The target is the addiction module toxin RelE, from Pseudomonadota.

Target sequence: MLCVLDCWSGCVQLKIEWSETALQNLDEIIGYIFEANPTAALSMIDLVKDAAQNLAAMPYLGRIGRCSGTRELIVHPNYIIVYKVNIYSIVIVNVLHTRQLYPTI

Starting nanobody: QLQLVESGGGLVQPGGSLRLSCEASGFTFGLYFKYWYRQAPGKQRELVAFILFTGRKFYADSVKGRFTISRDNAKNTVYLQMNSLRPEDTAIYYCVTEPFLSSPSGDYWGKGTPVTVSS

Backbone model:
Amino acid sequence: MLCVLDCWSGCVQLKIEWSETALQNLDEIIGYIFEANPTAALSMIDLVKDAAQNLAAMPYLGRIGRCSGTRELIVHPNYIIVYKVNIYSIVIVNVLHTRQLYPTI
Amino acid sequence: QLQLVESGGGLVQPGGSLRLSCEASGFTFGLYFKYWYRQAPGKQRELVAFILFTGRKFYADSVKGRFTISRDNAKNTVYLQMNSLRPEDTAIYYCVTEPFLSSPSGDYWGKGTPVTVSS
Repeated sequence: MLCVLDCWSGCVQLKIEWSETALQNLDEIIGYIFEANPTAALSMIDLVKDAAQNLAAMPYLGRIGRCSGTRELIVHPNYIIVYKVNIYSIVIVNVLHTRQLYPTI
Repeated sequence: QLQLVESGGGLVQPGGSLRLSCEASGFTFGLYFKYWYRQAPGKQRELVAFILFTGRKFYADSVKGRFTISRDNAKNTVYLQMNSLRPEDTAIYYCVTEPFLSSPSGDYWGKGTPVTVSS
């Protein structure tokens, strides 16, 4: 809301696209959390969804990523989104635990 | 618009079985995070089961071993097989999908299908 109204008339939100790898890793993360705490798992889904929406409005919100051409957004102390900014879209290329070593994948 | 239509509810005796179906229609958005919730009179909604993008399945402790979630992606349909039903399973059962890839506007909910387990 605010970005659309505060930026300029006709503020453009980028399309969010998810790679298969990002979806698979998100599923693994959610499944892991659910085994211990179902409420926390559902909350994590909401956090990741909200963070992705923020990138649609503010594509450069994340820091420059470890992999060339990527950026990183911390969505929780333990989880980050790795993404690329294209002309008309944001591509979520991965979702990782902050202690995960990458770009080993 | 995406619509979710539940069916298969009804009256059943304790120990019986029902199979709920939830068909999605409208535009397709990837079928991520499909859920079955239920709400008994005077109680809050509780998660019953959900199935993830990869097909991994999760269940509330109260239904483990008795209920099975499944899907048919070709038909945009999610199922809940309910076996060994008990009176405490009496509730309105809702199919819910979270269009993770399309909108922050919240979940899409079906209108619910009532299930009554009694003699």

Every structure, gain, loss and tie here is computed rather than measured.

## Variant 1

Problem: Binder Phe53 touches target Leu23 and Asp27, while Phe100 meets target Trp18, Leu26, Ile45 and Lys49. What happens on mutating phenylalanine 53 to isoleucine and phenylalanine 100 to leucine?

Solution: The prediction is about level, so the start remains the running best. Ile53 keeps only Leu23 and Leu100 only Trp18, suggesting neither ring is essential.

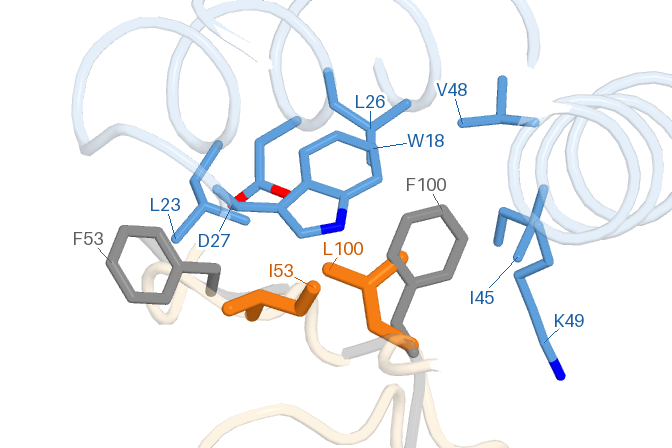
The Ile53 and Leu100 mutations (old side chains gray, new orange) with target Trp18, Leu23 and Asp27 (blue). In every panel, a dashed line is a polar contact in that particular model; the text goes by what most predictions agree on, which may be fewer bonds.

## Variant 2

Problem: Binder Tyr35 rests on target Leu42 and Phe50 on target Phe34; Pro104 has no steady partner. What about tyrosine 35 to leucine, phenylalanine 50 to arginine and proline 104 to arginine?

Solution: This comes out far behind, with no reliable predicted pose. Charge against a greasy surface is one plausible cause.

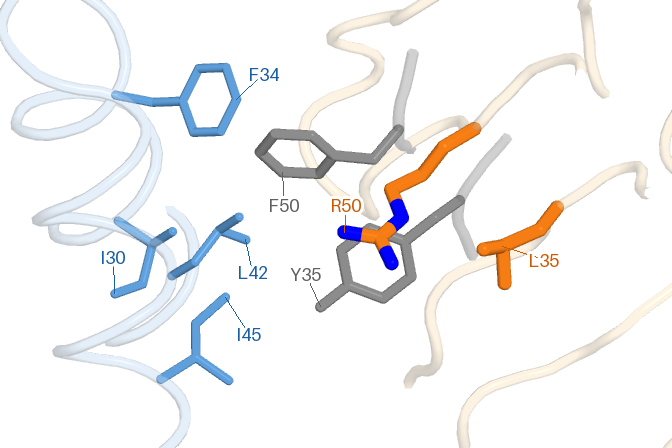
The Leu35 and Arg50 mutations with target Phe34 and Leu42.

## Variant 3

Problem: Binder Leu52 lies against target Asp27 and Ile30, and Phe58 against target Gly31 and Phe34. How do leucine 52 to histidine and phenylalanine 58 to glutamate fare?

Solution: They fall far behind. Placement becomes uncertain, perhaps because polar groups replace hydrophobic packing.

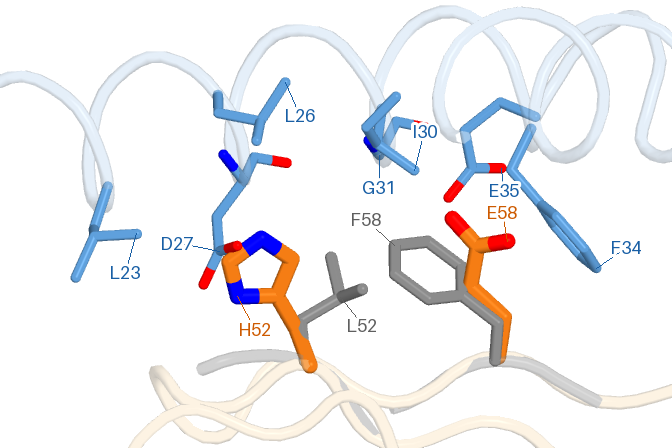
The His52 and Glu58 mutations, overlaid on the earlier pose, with target Asp27, Ile30 and Phe34.

## Variant 4

Problem: Binder Phe33 contacts target Leu26 and Ile45, and Leu101 target Trp18. What follows from phenylalanine 33 to tyrosine and leucine 101 to glutamate?

Solution: The pair comes out ahead in the prediction and becomes the running best. Tyr33 keeps Ile45 and hydrogen-bonds to target Asp27, Glu101 only grazes the target, and binder Arg56 gains a salt bridge to target Glu28. The new polar bonds may explain the gain, though neither mutation is tested alone.

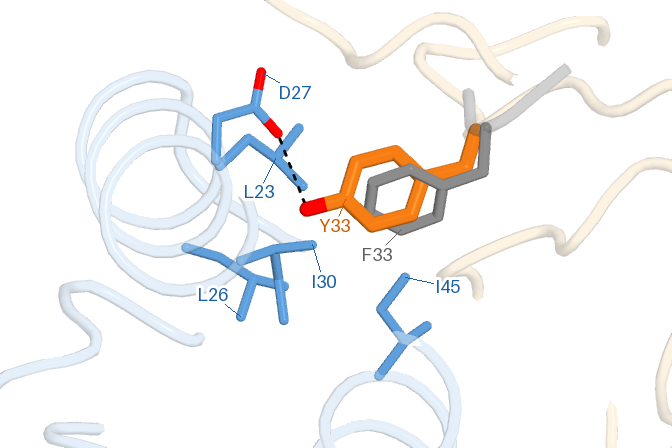
The Tyr33 mutation with target Asp27 and Ile45.

## Variant 5

Problem: Binder Phe100 still spans the target's Trp18 patch, and Ser102 hydrogen-bonds to target Ile16's backbone. What about phenylalanine 100 to leucine and serine 102 to glycine?

Solution: It is roughly a tie, and neither is kept. Leu100 touches target Trp18 and Leu26, adding a backbone hydrogen bond to Trp18 that may offset lost contacts.

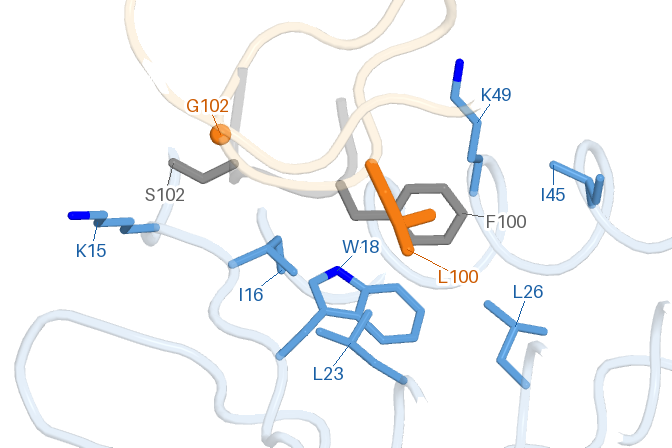
The Leu100 and Gly102 mutations with target Ile16 and Trp18.

## Variant 6

Problem: Binder Tyr33 and Thr54 both hydrogen-bond to target Asp27. Where do tyrosine 33 to aspartate and threonine 54 to serine land?

Solution: They land behind, without a dependable pose. Asp33 probably sacrifices ring packing while bringing negative charge toward Asp27.

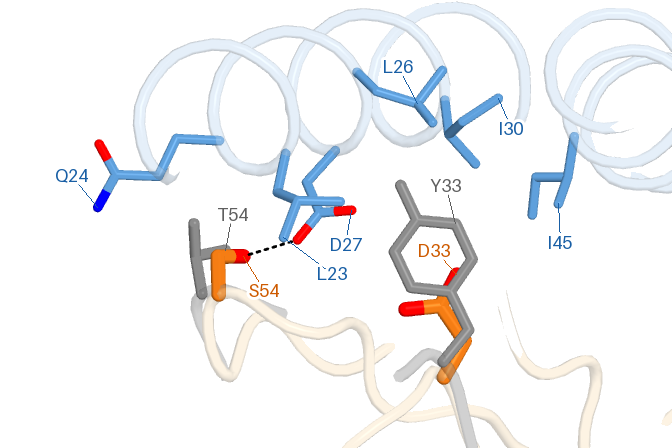
The Asp33 and Ser54 mutations with target Gln24, Asp27 and Ile45.

## Variant 7

Problem: Binder Leu52 touches target Asp27; Glu101 brushes target Ile16, and Ser102 bonds to it. What comes of leucine 52 to tyrosine, glutamate 101 to histidine and serine 102 to asparagine?

Solution: The prediction puts this behind the running best. Tyrosine may crowd the target helix, but no trustworthy pose shows the cause.

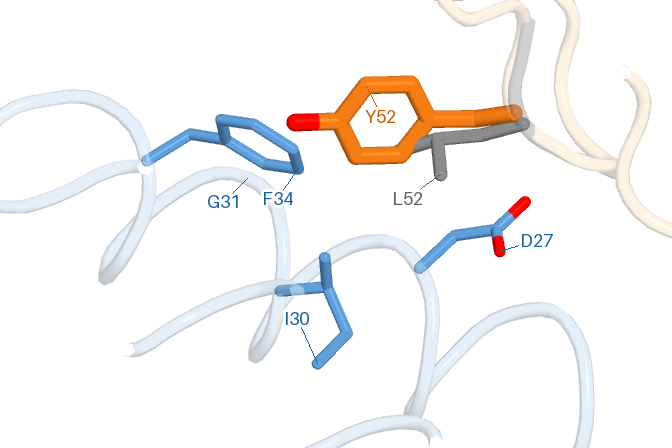
The Tyr52 mutation with target Asp27 and Ile30.

## Variant 8

Problem: Binder Tyr33 bonds to target Asp27, and Phe53 leans on target Leu23. How about tyrosine 33 to glutamate and phenylalanine 53 to asparagine?

Solution: The variant comes out behind. Glu33 sits near the similarly negative Asp27, and Asn53 hardly reaches Leu23. Repulsion and lost packing probably both contribute.

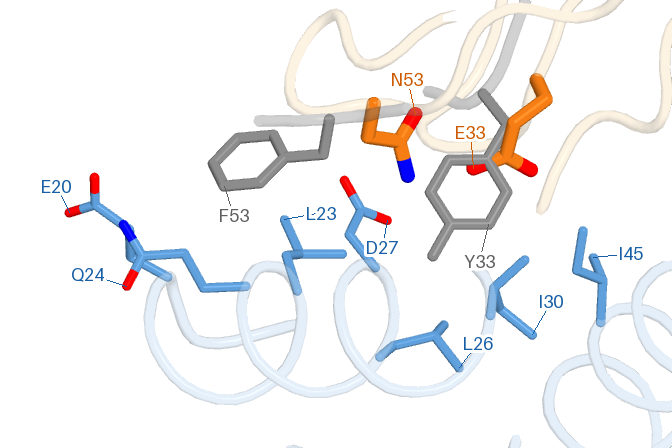
The Glu33 and Asn53 mutations with target Leu23 and Asp27.

## Variant 9

Problem: Binder Leu52 and Thr54 meet target Asp27, while Ser103 has no lasting contact. What about leucine 52 to histidine, threonine 54 to asparagine and serine 103 to arginine?

Solution: These finish far behind, with no settled pose. Histidine 52 recurs from variant 3, making it a suspect, though an unproven one.

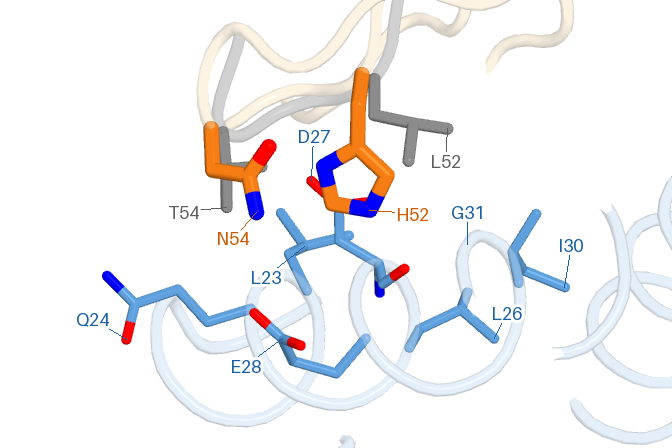
The His52 and Asn54 mutations, overlaid on the earlier pose, with target Gln24 and Asp27.

## Variant 10

Problem: Binder Phe100 covers the target's Trp18 patch, Ser105 grazes target Lys49, and Asp107 sits near target Asp46. What do phenylalanine 100 to leucine, serine 105 to asparagine and aspartate 107 to asparagine do?

Solution: They come out ahead and are carried forward. Leu100 holds Trp18, Asn105 has no steady contact, and Asn107 skims Lys49. Since Leu100 previously appeared in ties, relief of repulsion with Asp46 is the likeliest explanation.

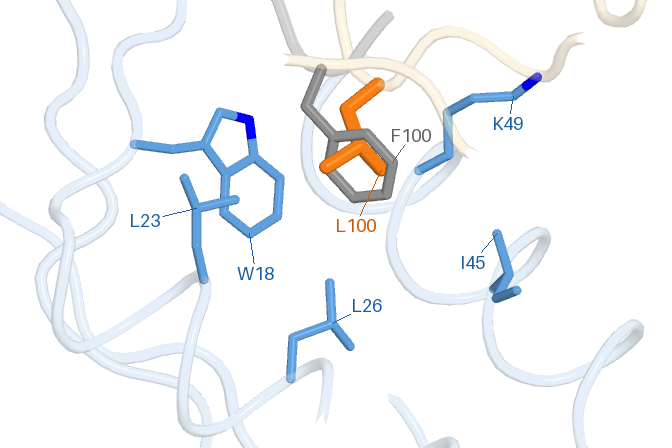
The Leu100 mutation with target Trp18, Leu26 and Ile45.

## Variant 11

Problem: Binder Phe53 touches target Leu23, Thr54 bonds to target Asp27, and Glu98 pairs with target Lys49 near Asp46. What about phenylalanine 53 to tyrosine, threonine 54 to arginine and glutamate 98 to asparagine?

Solution: The prediction barely moves, and the running best stands. Tyr53 keeps Leu23, Arg54 loses the hydrogen bonding to Asp27, and Asn98 hydrogen-bonds to Asp46 and Lys49. Removing repulsion may balance the lost bonds.

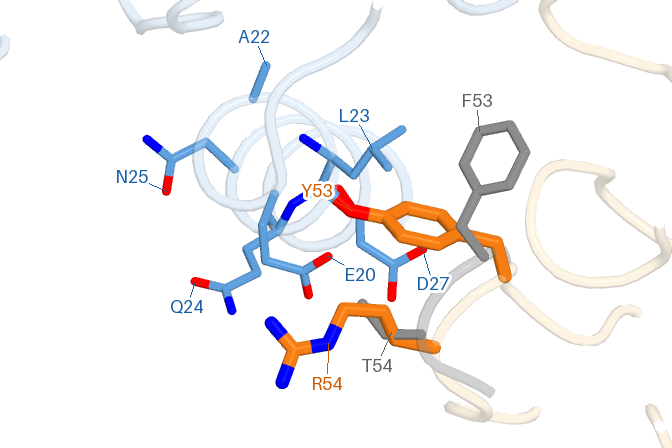
The Tyr53 and Arg54 mutations with target Leu23, Gln24 and Asp27.

## Variant 12

Problem: Binder Arg56 and Glu98 form salt bridges with target Glu28 and Lys49, respectively. How do arginine 56 to lysine and glutamate 98 to glycine fare?

Solution: The pair falls behind. Both bridges vanish, and glycine, unlike asparagine, offers no side-chain bonds in exchange, which may explain the drop.

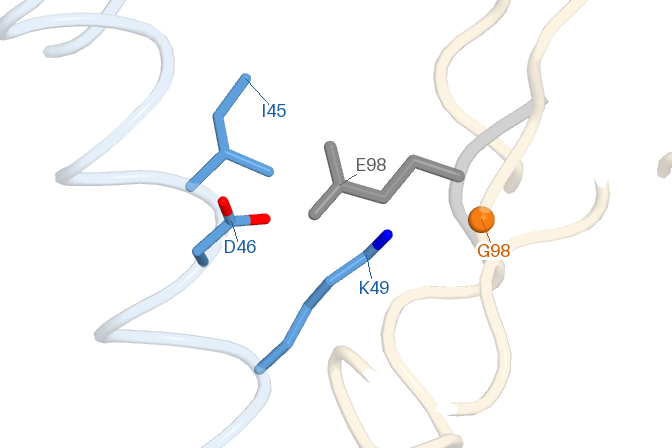
The Gly98 mutation with target Asp46 and Lys49.

## Variant 13

Problem: Binder Tyr33 contacts target Leu26, Asp27 and Ile45, and binder Leu52 also meets Asp27. What follows from tyrosine 33 to methionine and leucine 52 to tyrosine?

Solution: This ends far behind in the prediction and cannot be placed reliably. Losing one ring or squeezing in the other could be responsible.

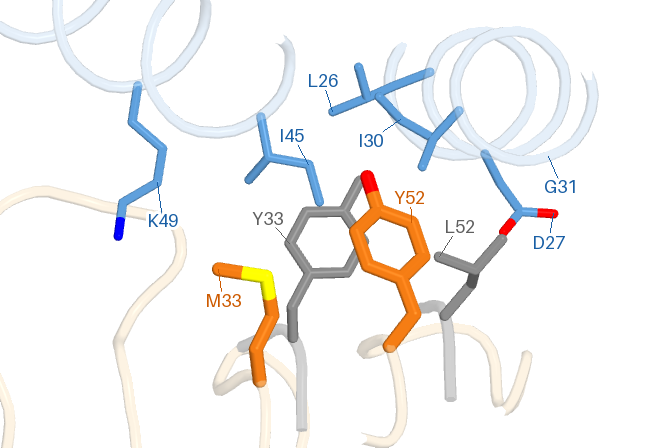
The Met33 and Tyr52 mutations with target Asp27, Ile30 and Ile45.

## Variant 14

Problem: Binder Tyr33 bonds to target Asp27, Phe50 touches target Ile30 and Phe34, and Leu100 target Trp18. What about tyrosine 33 to histidine, phenylalanine 50 to tyrosine and leucine 100 to tryptophan?

Solution: The variant comes out far behind. Yet His33 keeps the bond, Tyr50 meets target Phe34, Leu42 and Ile45, and Trp100 packs broadly. The contacts do not explain this result.

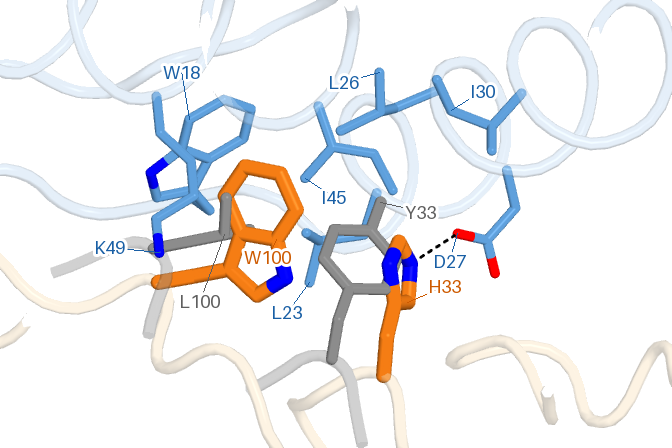
The His33 and Trp100 mutations with target Trp18, Asp27 and Ile45.

## Variant 15

Problem: Binder Leu100 rests on target Trp18, while Glu101 lacks a steady partner. Where do leucine 100 to lysine and glutamate 101 to aspartate land?

Solution: They finish behind. Lys100 shifts to target Leu23, Asp101 makes only glancing contact, and binder Tyr35 and Leu47 lose their packing. The Trp18 patch seems to prefer a nonpolar partner.

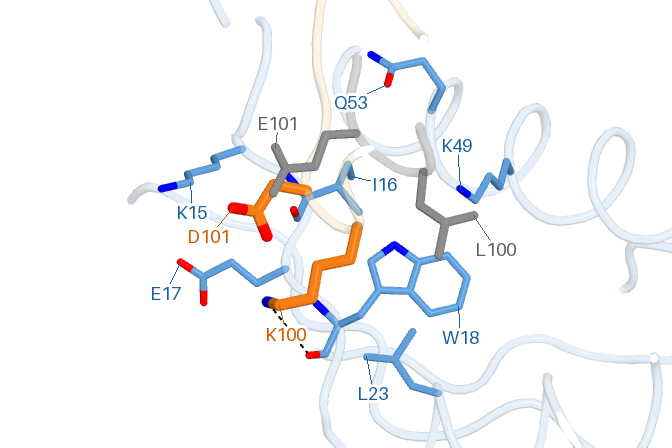
The Lys100 and Asp101 mutations with target Trp18 and Leu23.

## Variant 16

Problem: Binder Phe53 touches target Leu23, while Thr54 touches target Gln24 and hydrogen-bonds to target Asp27. What comes of phenylalanine 53 to isoleucine and threonine 54 to leucine?

Solution: The prediction puts this far ahead, making it the running best. Leu54 lies across Leu23, Gln24 and Asp27, and binder Leu31 now reaches Leu23. Backbone bonds to Asp27 survive, although side-chain bonds from binder positions 33 and 54 disappear. Ile53 earlier appeared in a tie, so Leu54's wider packing is the likelier cause.

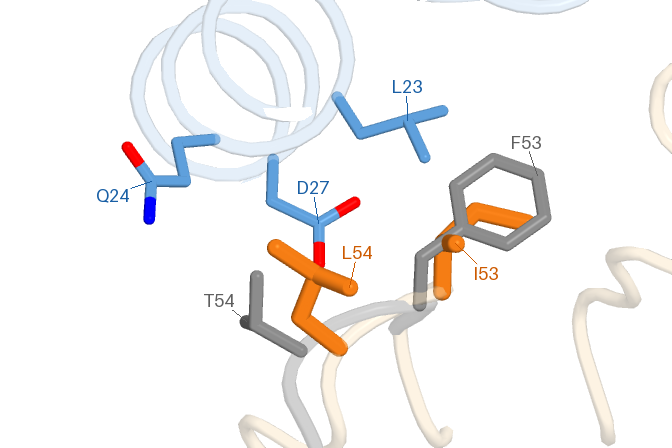
The Ile53 and Leu54 mutations with target Leu23, Gln24 and Asp27.

## Variant 17

Problem: Binder Tyr33 meets target Ile45, Phe58 covers target Gly31, Phe34 and Glu35, and binder Tyr59 brushes Phe34. What about tyrosine 33 to arginine, phenylalanine 58 to isoleucine and tyrosine 59 to phenylalanine?

Solution: These drop far behind, leaving the pose uncertain. Lost aromatic packing at positions 33 and 58 is a plausible reason.

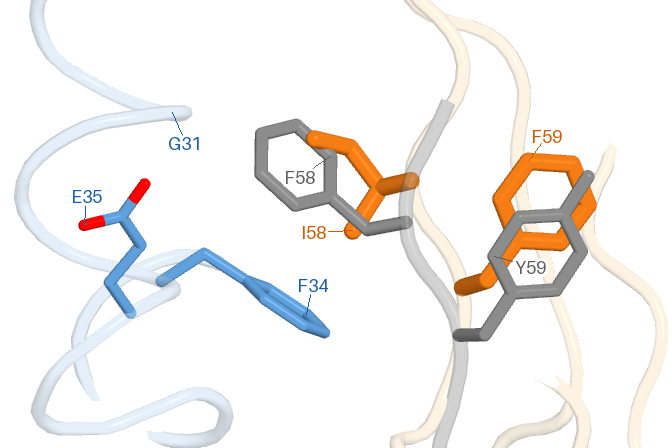
The Ile58 and Phe59 mutations with target Gly31, Phe34 and Glu35.

## What the predictions favor

Variant 16 is the overall best. It inherits the mutations of variants 4 and 10 and comes out far ahead of the start, with a confidently modelled interface.

Final sequence: QLQLVESGGGLVQPGGSLRLSCEASGFTFGLYYKYWYRQAPGKQRELVAFILILGRKFYADSVKGRFTISRDNAKNTVYLQMNSLRPEDTAIYYCVTEPLESSPNGNYWGKGTPVTVSS

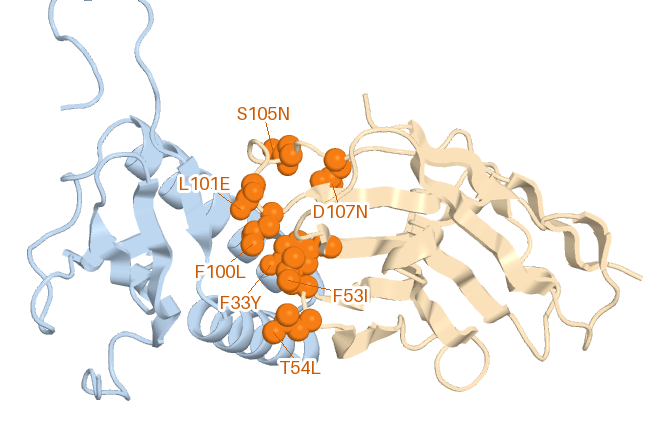
The final complex, target pale blue and binder pale orange, with side chains changed from the start as orange spheres.

The predictions favor hydrophobic cover for the target's helices. Binder aromatics at 33, 35, 50 and 58, with Leu47 and Leu52, cover target Ile30, Phe34, Leu42 and Ile45. Aliphatic side chains suit binder positions 53 and 54, whose backbone bonds hold target Asp27, and leucine at 100 suffices for target Trp18.

Near target Asp46 and Lys49, they favor a polar partner at binder position 98 and a neutral one at 107, while binder Arg56 finds a target glutamate, finally Glu35. Although mutations always come in groups here, the pattern argues against charge at binder positions 33, 50, 58 or 100, histidine or tyrosine at 52, and giving up both salt bridges together.